Researcher: The target is a DUF2190 domain-containing protein from Pseudomonadota, or one domain of it: MQSTTILALSLVASGQVTERRAVGFDGAQATVQGQKVAGVARFDAADGDPLTVEALGTAVIESGAAIAVGDAIIVDASGRAIPSTGEINIPSGATSVTSTAANGAILAGGEMPEYVIGHALESASAAGEFIEVLLR

The starting binder is a nanobody: QVQLQESGGGLVQAGGSLRLSCAASGISIRDYDAAWYRQTPGKQRERIAIINTEGGTDYVDSVKGRFTISRDDAKNTMYLQMNSLIPEDTAVYYCNLKLFRGKRREEFWGRGTQVTVSS

Predicted structure:
Amino acid sequence: MQSTTILALSLVASGQVTERRAVGFDGAQATVQGQKVAGVARFDAADGDPLTVEALGTAVIESGAAIAVGDAIIVDASGRAIPSTGEINIPSGATSVTSTAANGAILAGGEMPEYVIGHALESASAAGEFIEVLLR
Amino acid sequence: QVQLQESGGGLVQAGGSLRLSCAASGISIRDYDAAWYRQTPGKQRERIAIINTEGGTDYVDSVKGRFTISRDDAKNTMYLQMNSLIPEDTAVYYCNLKLFRGKRREEFWGRGTQVTVSS
């Protein structure tokens, strides 16, 4: 059993899409680490072809690094699954807010540098393996 | 050693129906996503229908509503029911099995069966 799909989307591929890679909402394979994605390509597609994207449920995705079960998953620059780094970026021009609390630090106005696509249901020992991810 | 054998092709009049079968040997199809492809001379092979291991299906627009892919894992066979055939459906039809699991990336193809739709 490879996956349990609750929702599959039909998009038009923008450029070449490799099966089991993450795809953005424009139909392009993901090219930026931590970017937003619509889901995982079920099969490969050429530019302009129909593209089936697994969006809800579970999906099998190619790993881009070692992954432990339960890891929060983001995409790498090739659309493969990697563990989230947990980074939070402060946008340029943001004004810091302080508090009188003992720790004194408050984060506000920041963007998540990473969009978590789901959590790993299987482990990978290295890049190039295929693991099931529970999609959010 | 793994073999996929298509059958059920042939000549049919436009508006008619055919049912293609793909029998597998040397593997159990239950772990594989299955697909039907077709190819006309001088053109690239086109994937027209897929059925995953859970029975979920997807079709290209040109066959949606006319063709139905199915699988019978106990008989180790998959099928393509083709209804309302038109001359444009004339092609060699191939079955395909794919598995992506852990370190395994496996793909198998049948030898193909000719379908000819006459007007």

Where do they meet?

Modeller: On target strands carrying Arg20, Pro50 and Phe130, and loops carrying Gln2, Glu19, Arg42 and Phe43. The binder, numbered sequentially, uses mainly CDR2 and CDR3, plus Asp33 in CDR1 and framework Arg47. All structures and outcomes here are computed, with effects judged at the interface rather than measured.

Researcher: What does G102A do in CDR3?

Modeller: It is predicted to weaken binding greatly. Gly102 makes a backbone hydrogen bond with target Phe130, while the alanine design has no reliable pose. The loop may need glycine's flexibility.

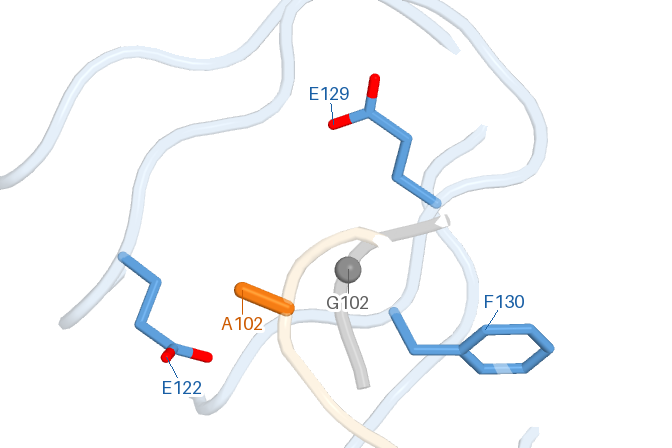
G102A near target Glu122, Glu129 and Phe130, with the old side chain gray, the new orange and the target blue. Here and below, any dashes link polar atoms that lie close in one sampled model; the discussion ignores those that don't recur across predictions.

Researcher: And I29L in CDR1?

Modeller: It ranks about the same. Neither side chain consistently reaches the target, and some CDR3 contacts with target Met1 and Gln2 lapse at no apparent cost. Ile29 stays.

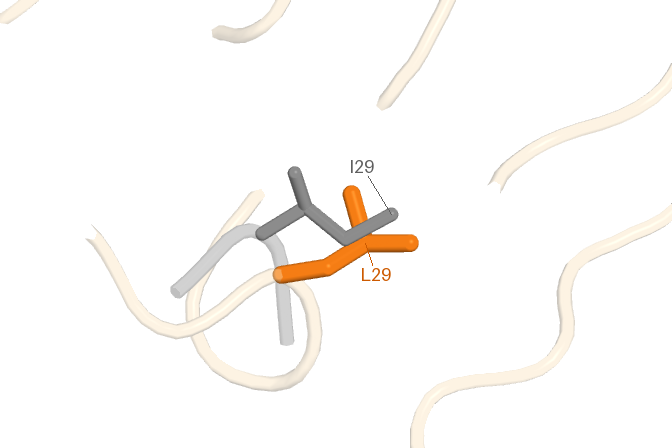
I29L, with no target residue close enough to draw.

Researcher: What about F100Y in CDR3?

Modeller: Predicted affinity is essentially unchanged. Both rings rest against target Glu19, Arg20 and Phe130. Tyrosine adds a hydrogen bond to Glu19, perhaps only replacing one to water. Phe100 remains.

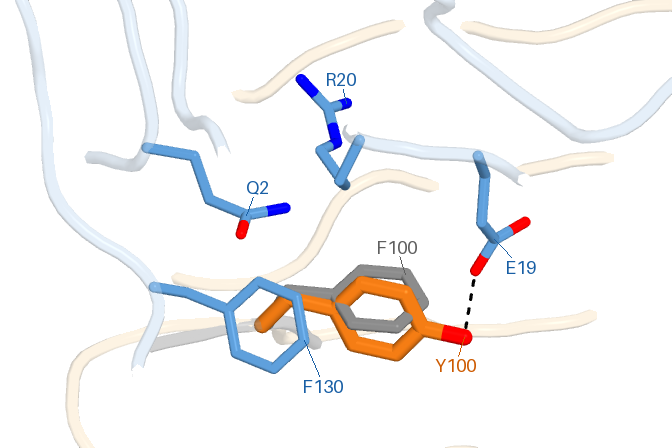
F100Y with target Gln2, Glu19, Arg20 and Phe130.

Researcher: R104V, further along that loop?

Modeller: It is expected to leave affinity about level and is not kept. Either residue only grazes target Phe130, so the charge seems dispensable.

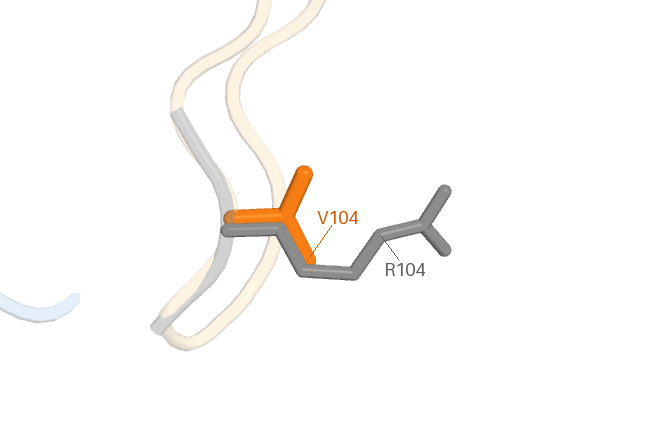
R104V, with no target residue within drawing range.

Researcher: Suppose F100Y comes with T57Y in CDR2?

Modeller: The pair ranks worse. Thr57 has no lasting target contact, and the new pose is uncertain. Since F100Y alone is neutral, bulky Tyr57 is the likelier cause.

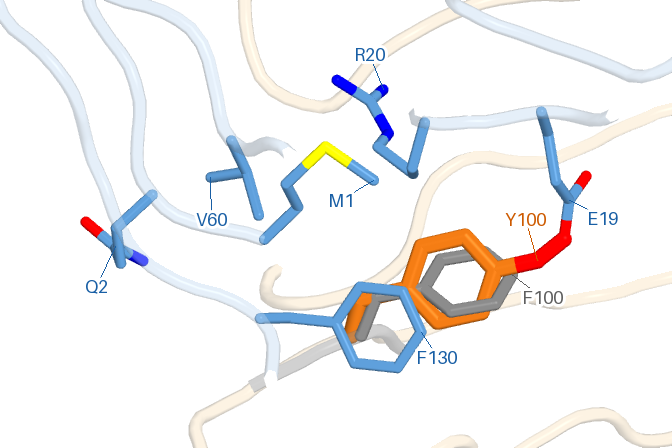
F100Y with target Met1, Gln2, Glu19, Arg20, Val60 and Phe130.

Researcher: How does R105V fare in CDR3?

Modeller: It is expected to reduce affinity. Valine still lies against target Phe130 but gives up arginine's salt bridge with target Glu62, which probably explains the cost.

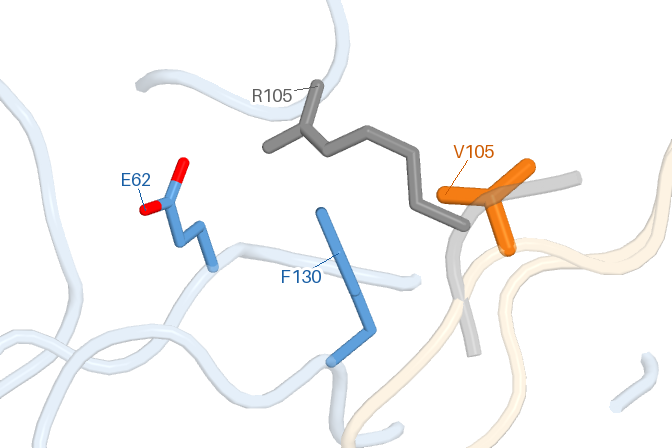
R105V with target Glu62 and Phe130.

Researcher: What about N52A in CDR2 with L99I in CDR3?

Modeller: Together they are predicted to strengthen binding, making this the best design so far. Position 99 still packs against target Gln2, and position 52 still skims target Arg42, but the binder shifts. Its Asp33 leaves target Arg20 for Arg42, which also gains a salt bridge from binder Glu54 and a hydrogen bond from Thr53. That cluster may explain the gain, though neither mutation can be credited alone.

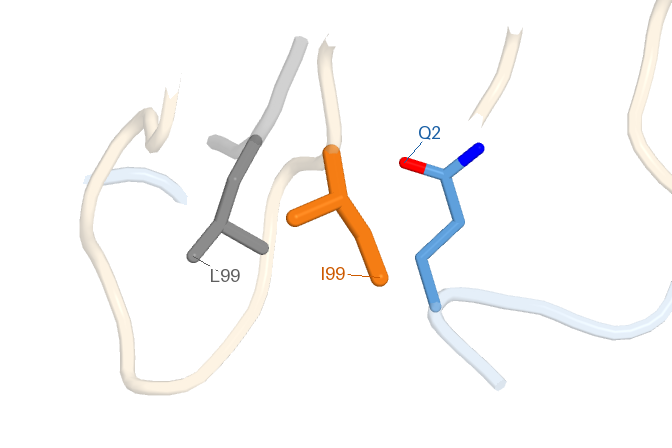
L99I with target Gln2.

Researcher: Building on that, D33N with R105K?

Modeller: That gives a predicted loss. Lys105 keeps the salt bridge that Arg105 now makes with target Glu19. Neutral Asn33, however, loses its links to target Gln2 and Arg42, and binder Thr53 and Glu54 release Arg42 as the pose moves. The missing negative charge is a plausible cause, but is not isolated.

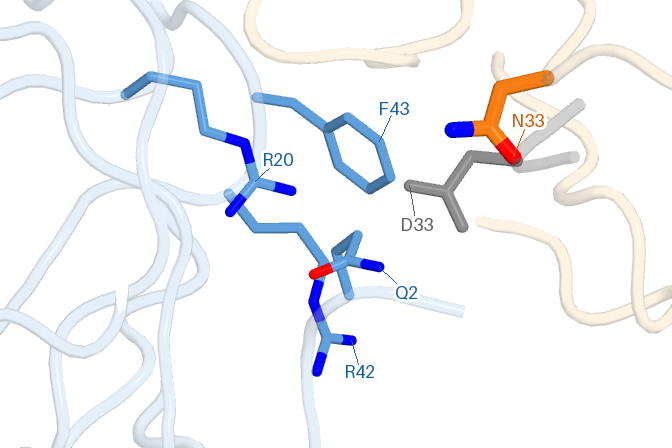
D33N with target Gln2, Arg20, Arg42 and Phe43.

Researcher: And reversing a CDR3 charge with R101E?

Modeller: It is predicted to diminish binding. Arg101 merely brushes target Met1, and Glu101 target Phe130, so direct contacts explain little. An acid may be unwelcome near the target's glutamates.

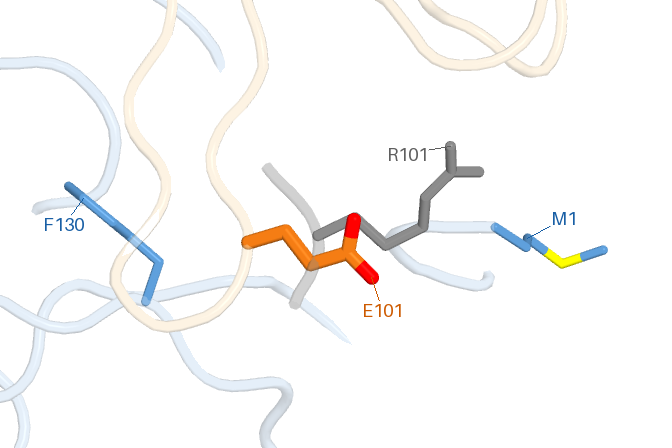
R101E with target Met1 and Phe130.

Researcher: What happens with D33T and A52H?

Modeller: They rank far worse, with no dependable pose. Threonine cannot reproduce Asp33's salt bridge to target Arg42, and histidine might crowd that same arginine. Either could be responsible.

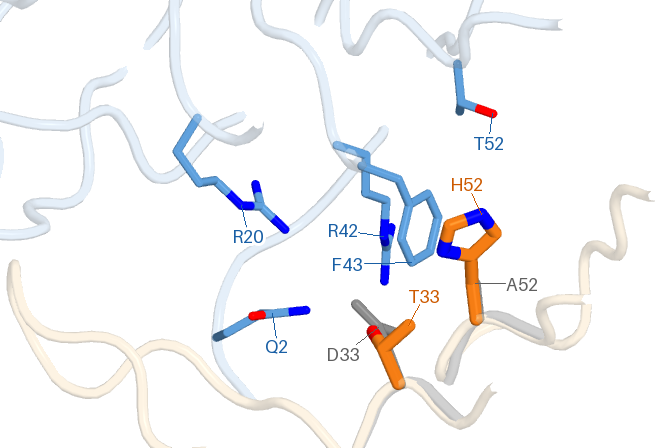
D33T and A52H laid onto the earlier pose, with target Gln2, Arg20, Arg42, Phe43 and Thr52.

Researcher: I50S in CDR2, alongside F100P?

Modeller: The predicted loss is large, and the binder's placement unclear. Ile50 covers target Phe43, while Phe100 nestles among target Glu19, Arg20, Val60 and Phe130. Both replacements remove nonpolar surface, and proline also lacks a backbone hydrogen to donate.

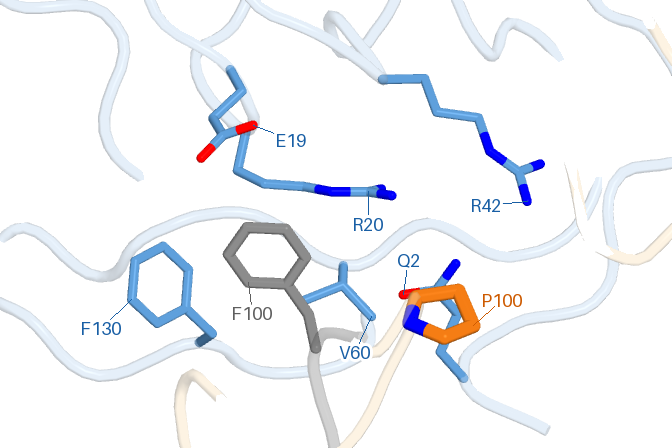
F100P laid onto the earlier pose, with target Gln2, Glu19, Arg20, Arg42, Val60 and Phe130.

Researcher: How about K103W in CDR3?

Modeller: It is expected to reduce affinity. Lys103 hydrogen-bonds to target Ser123 and the Phe130 backbone. Tryptophan instead lies on target Gly128 and Glu129, bonding to the latter. The binder moves and its Asp33 and Thr53 release target Arg42, apparently a poor trade.

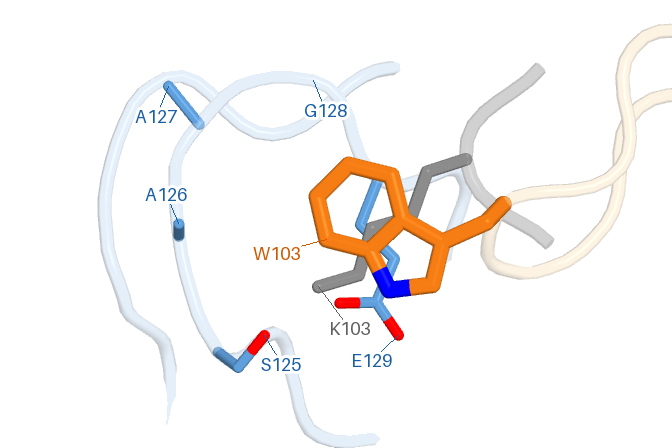
K103W with the old binder laid onto the new pose, beside target Ser125, Ala126, Ala127, Gly128 and Glu129.

Researcher: And E54L with R105S?

Modeller: They are predicted to weaken binding sharply, and no trustworthy pose emerges. Each removes a charged partner, for target Arg42 and Glu19 respectively, so both may contribute.

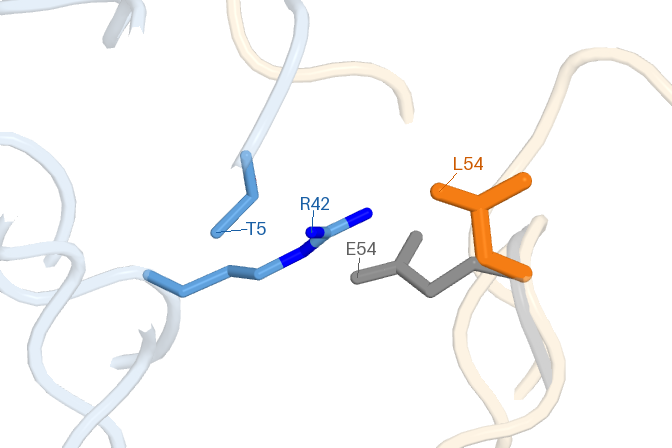
E54L laid onto the earlier pose, with target Thr5 and Arg42.

Researcher: What of E54D with K103L?

Modeller: This design ranks far worse. The shorter Asp54 bonds to the backbone of target Thr5 instead of pairing with Arg42. Leu103 leans on target Glu129, without lysine's hydrogen bonds. The pose shifts and the Arg42 cluster comes apart, suggesting that reach matters as well as charge, though the two mutations cannot be separated.

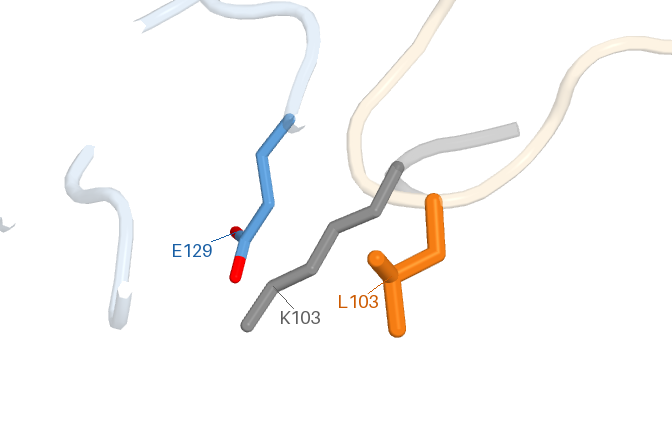
K103L with the old binder laid onto the new pose, beside target Glu129.

Researcher: What does K98Y do in CDR3?

Modeller: It brings a large predicted loss. Lys98 lies along target Glu19 and pairs with its charge, which tyrosine cannot do. That is a likely reason, although the new pose is too uncertain to interpret.

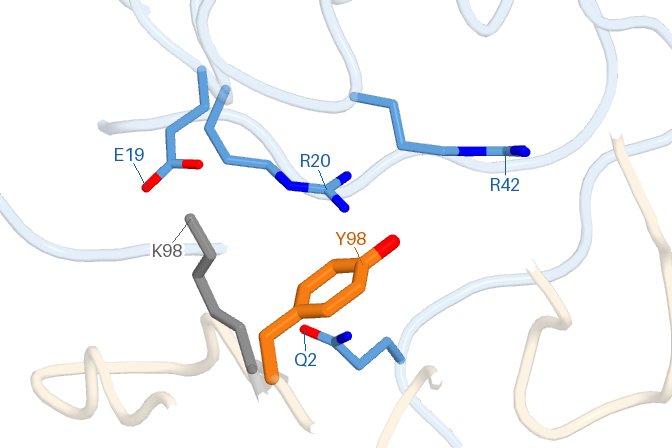
K98Y with target Gln2, Glu19, Arg20 and Arg42.

Researcher: And E54T by itself?

Modeller: It is expected to reduce affinity greatly, leaving the pose unresolved. Short, neutral threonine cannot form Glu54's salt bridge with target Arg42. As a single mutation, it supports the inference that this position needs a long acidic side chain.

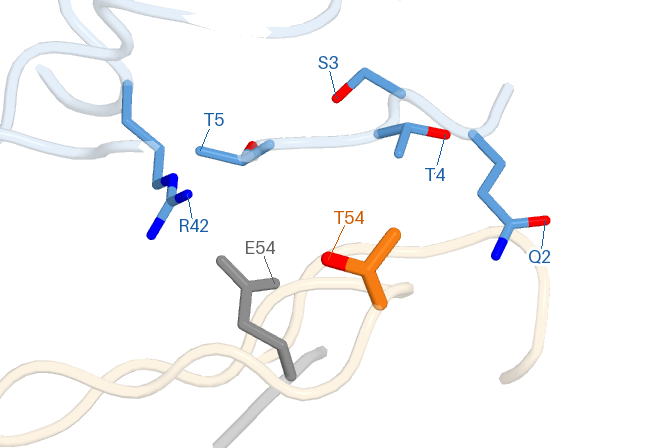
E54T with target Gln2, Ser3, Thr4, Thr5 and Arg42.

Researcher: What if I99A accompanies F100Y?

Modeller: The combination is predicted to diminish binding. Ala99 no longer packs against target Gln2, and Tyr100 gains a hydrogen bond to target Glu19 but loses the backbone bond to Gln2. F100Y is neutral in the starting design, which points tentatively to the smaller residue at 99.

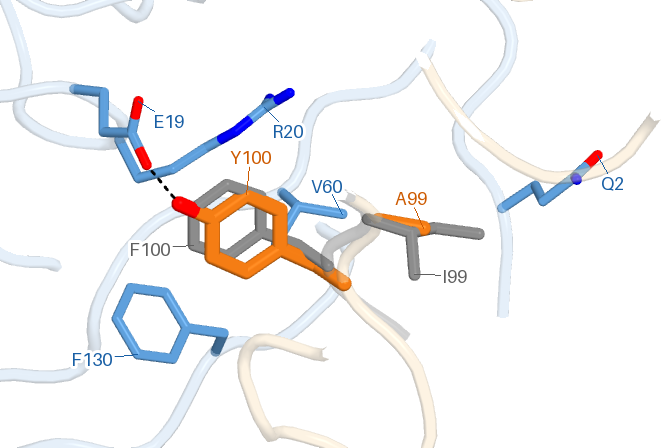
F100Y and I99A with target Gln2, Glu19, Arg20, Val60 and Phe130.

Researcher: And D58I in CDR2?

Modeller: It is predicted to boost binding and is kept. Asp58 sits against target Pro50. Isoleucine retains that contact and also reaches target Phe43, which binder Arg47 stops packing against. A hydrophobic side chain probably suits this nonpolar patch better than a charge.

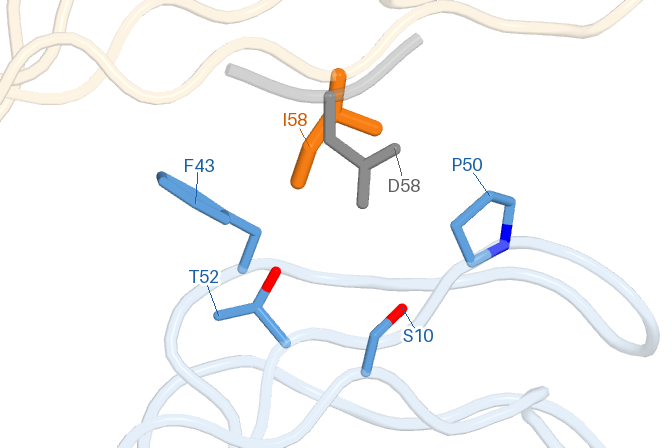
D58I with target Ser10, Phe43, Pro50 and Thr52.

Researcher: Which design is best overall?

Modeller: The one carrying N52A, L99I and D58I. It ranks far better than the start, with moderate confidence in its predicted interface. Its sequence is: QVQLQESGGGLVQAGGSLRLSCAASGISIRDYDAAWYRQTPGKQRERIAIIATEGGTIYVDSVKGRFTISRDDAKNTMYLQMNSLIPEDTAVYYCNLKIFRGKRREEFWGRGTQVTVSS

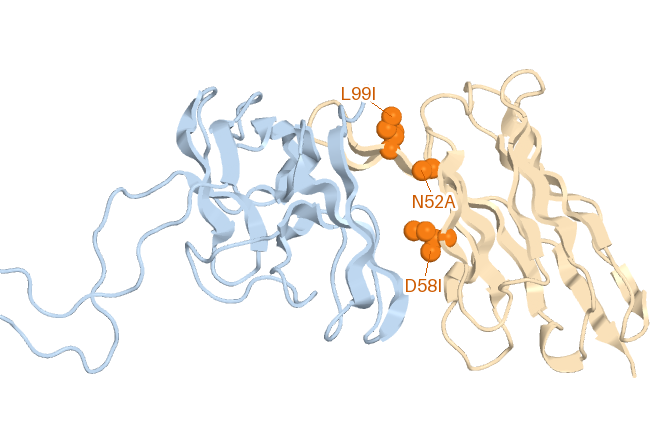
The final complex, with the target pale blue, the binder pale orange and the changed side chains as orange spheres.

Researcher: So what does this target want from a binder?

Modeller: The predictions favor surrounding target Arg42 with binder Asp33, Thr53 and a full-length Glu54, with small Ala52 nearby. They favor positive charges at binder 98 and 105 facing target Glu19, and hydrophobic Ile50 and Ile58 over the target's Phe43 and Pro50 patch. In CDR3, they favor Ile99 against target Gln2, an aromatic ring at 100 between target Arg20 and Phe130, glycine at 102, and Lys103 bonding to target Ser123.

They disfavor removing those charges, shrinking the packing residues, placing an acid at binder 101, or putting tryptophan at 103. The conservative swap at binder 29 and the loss of charge at 104 appear to matter little.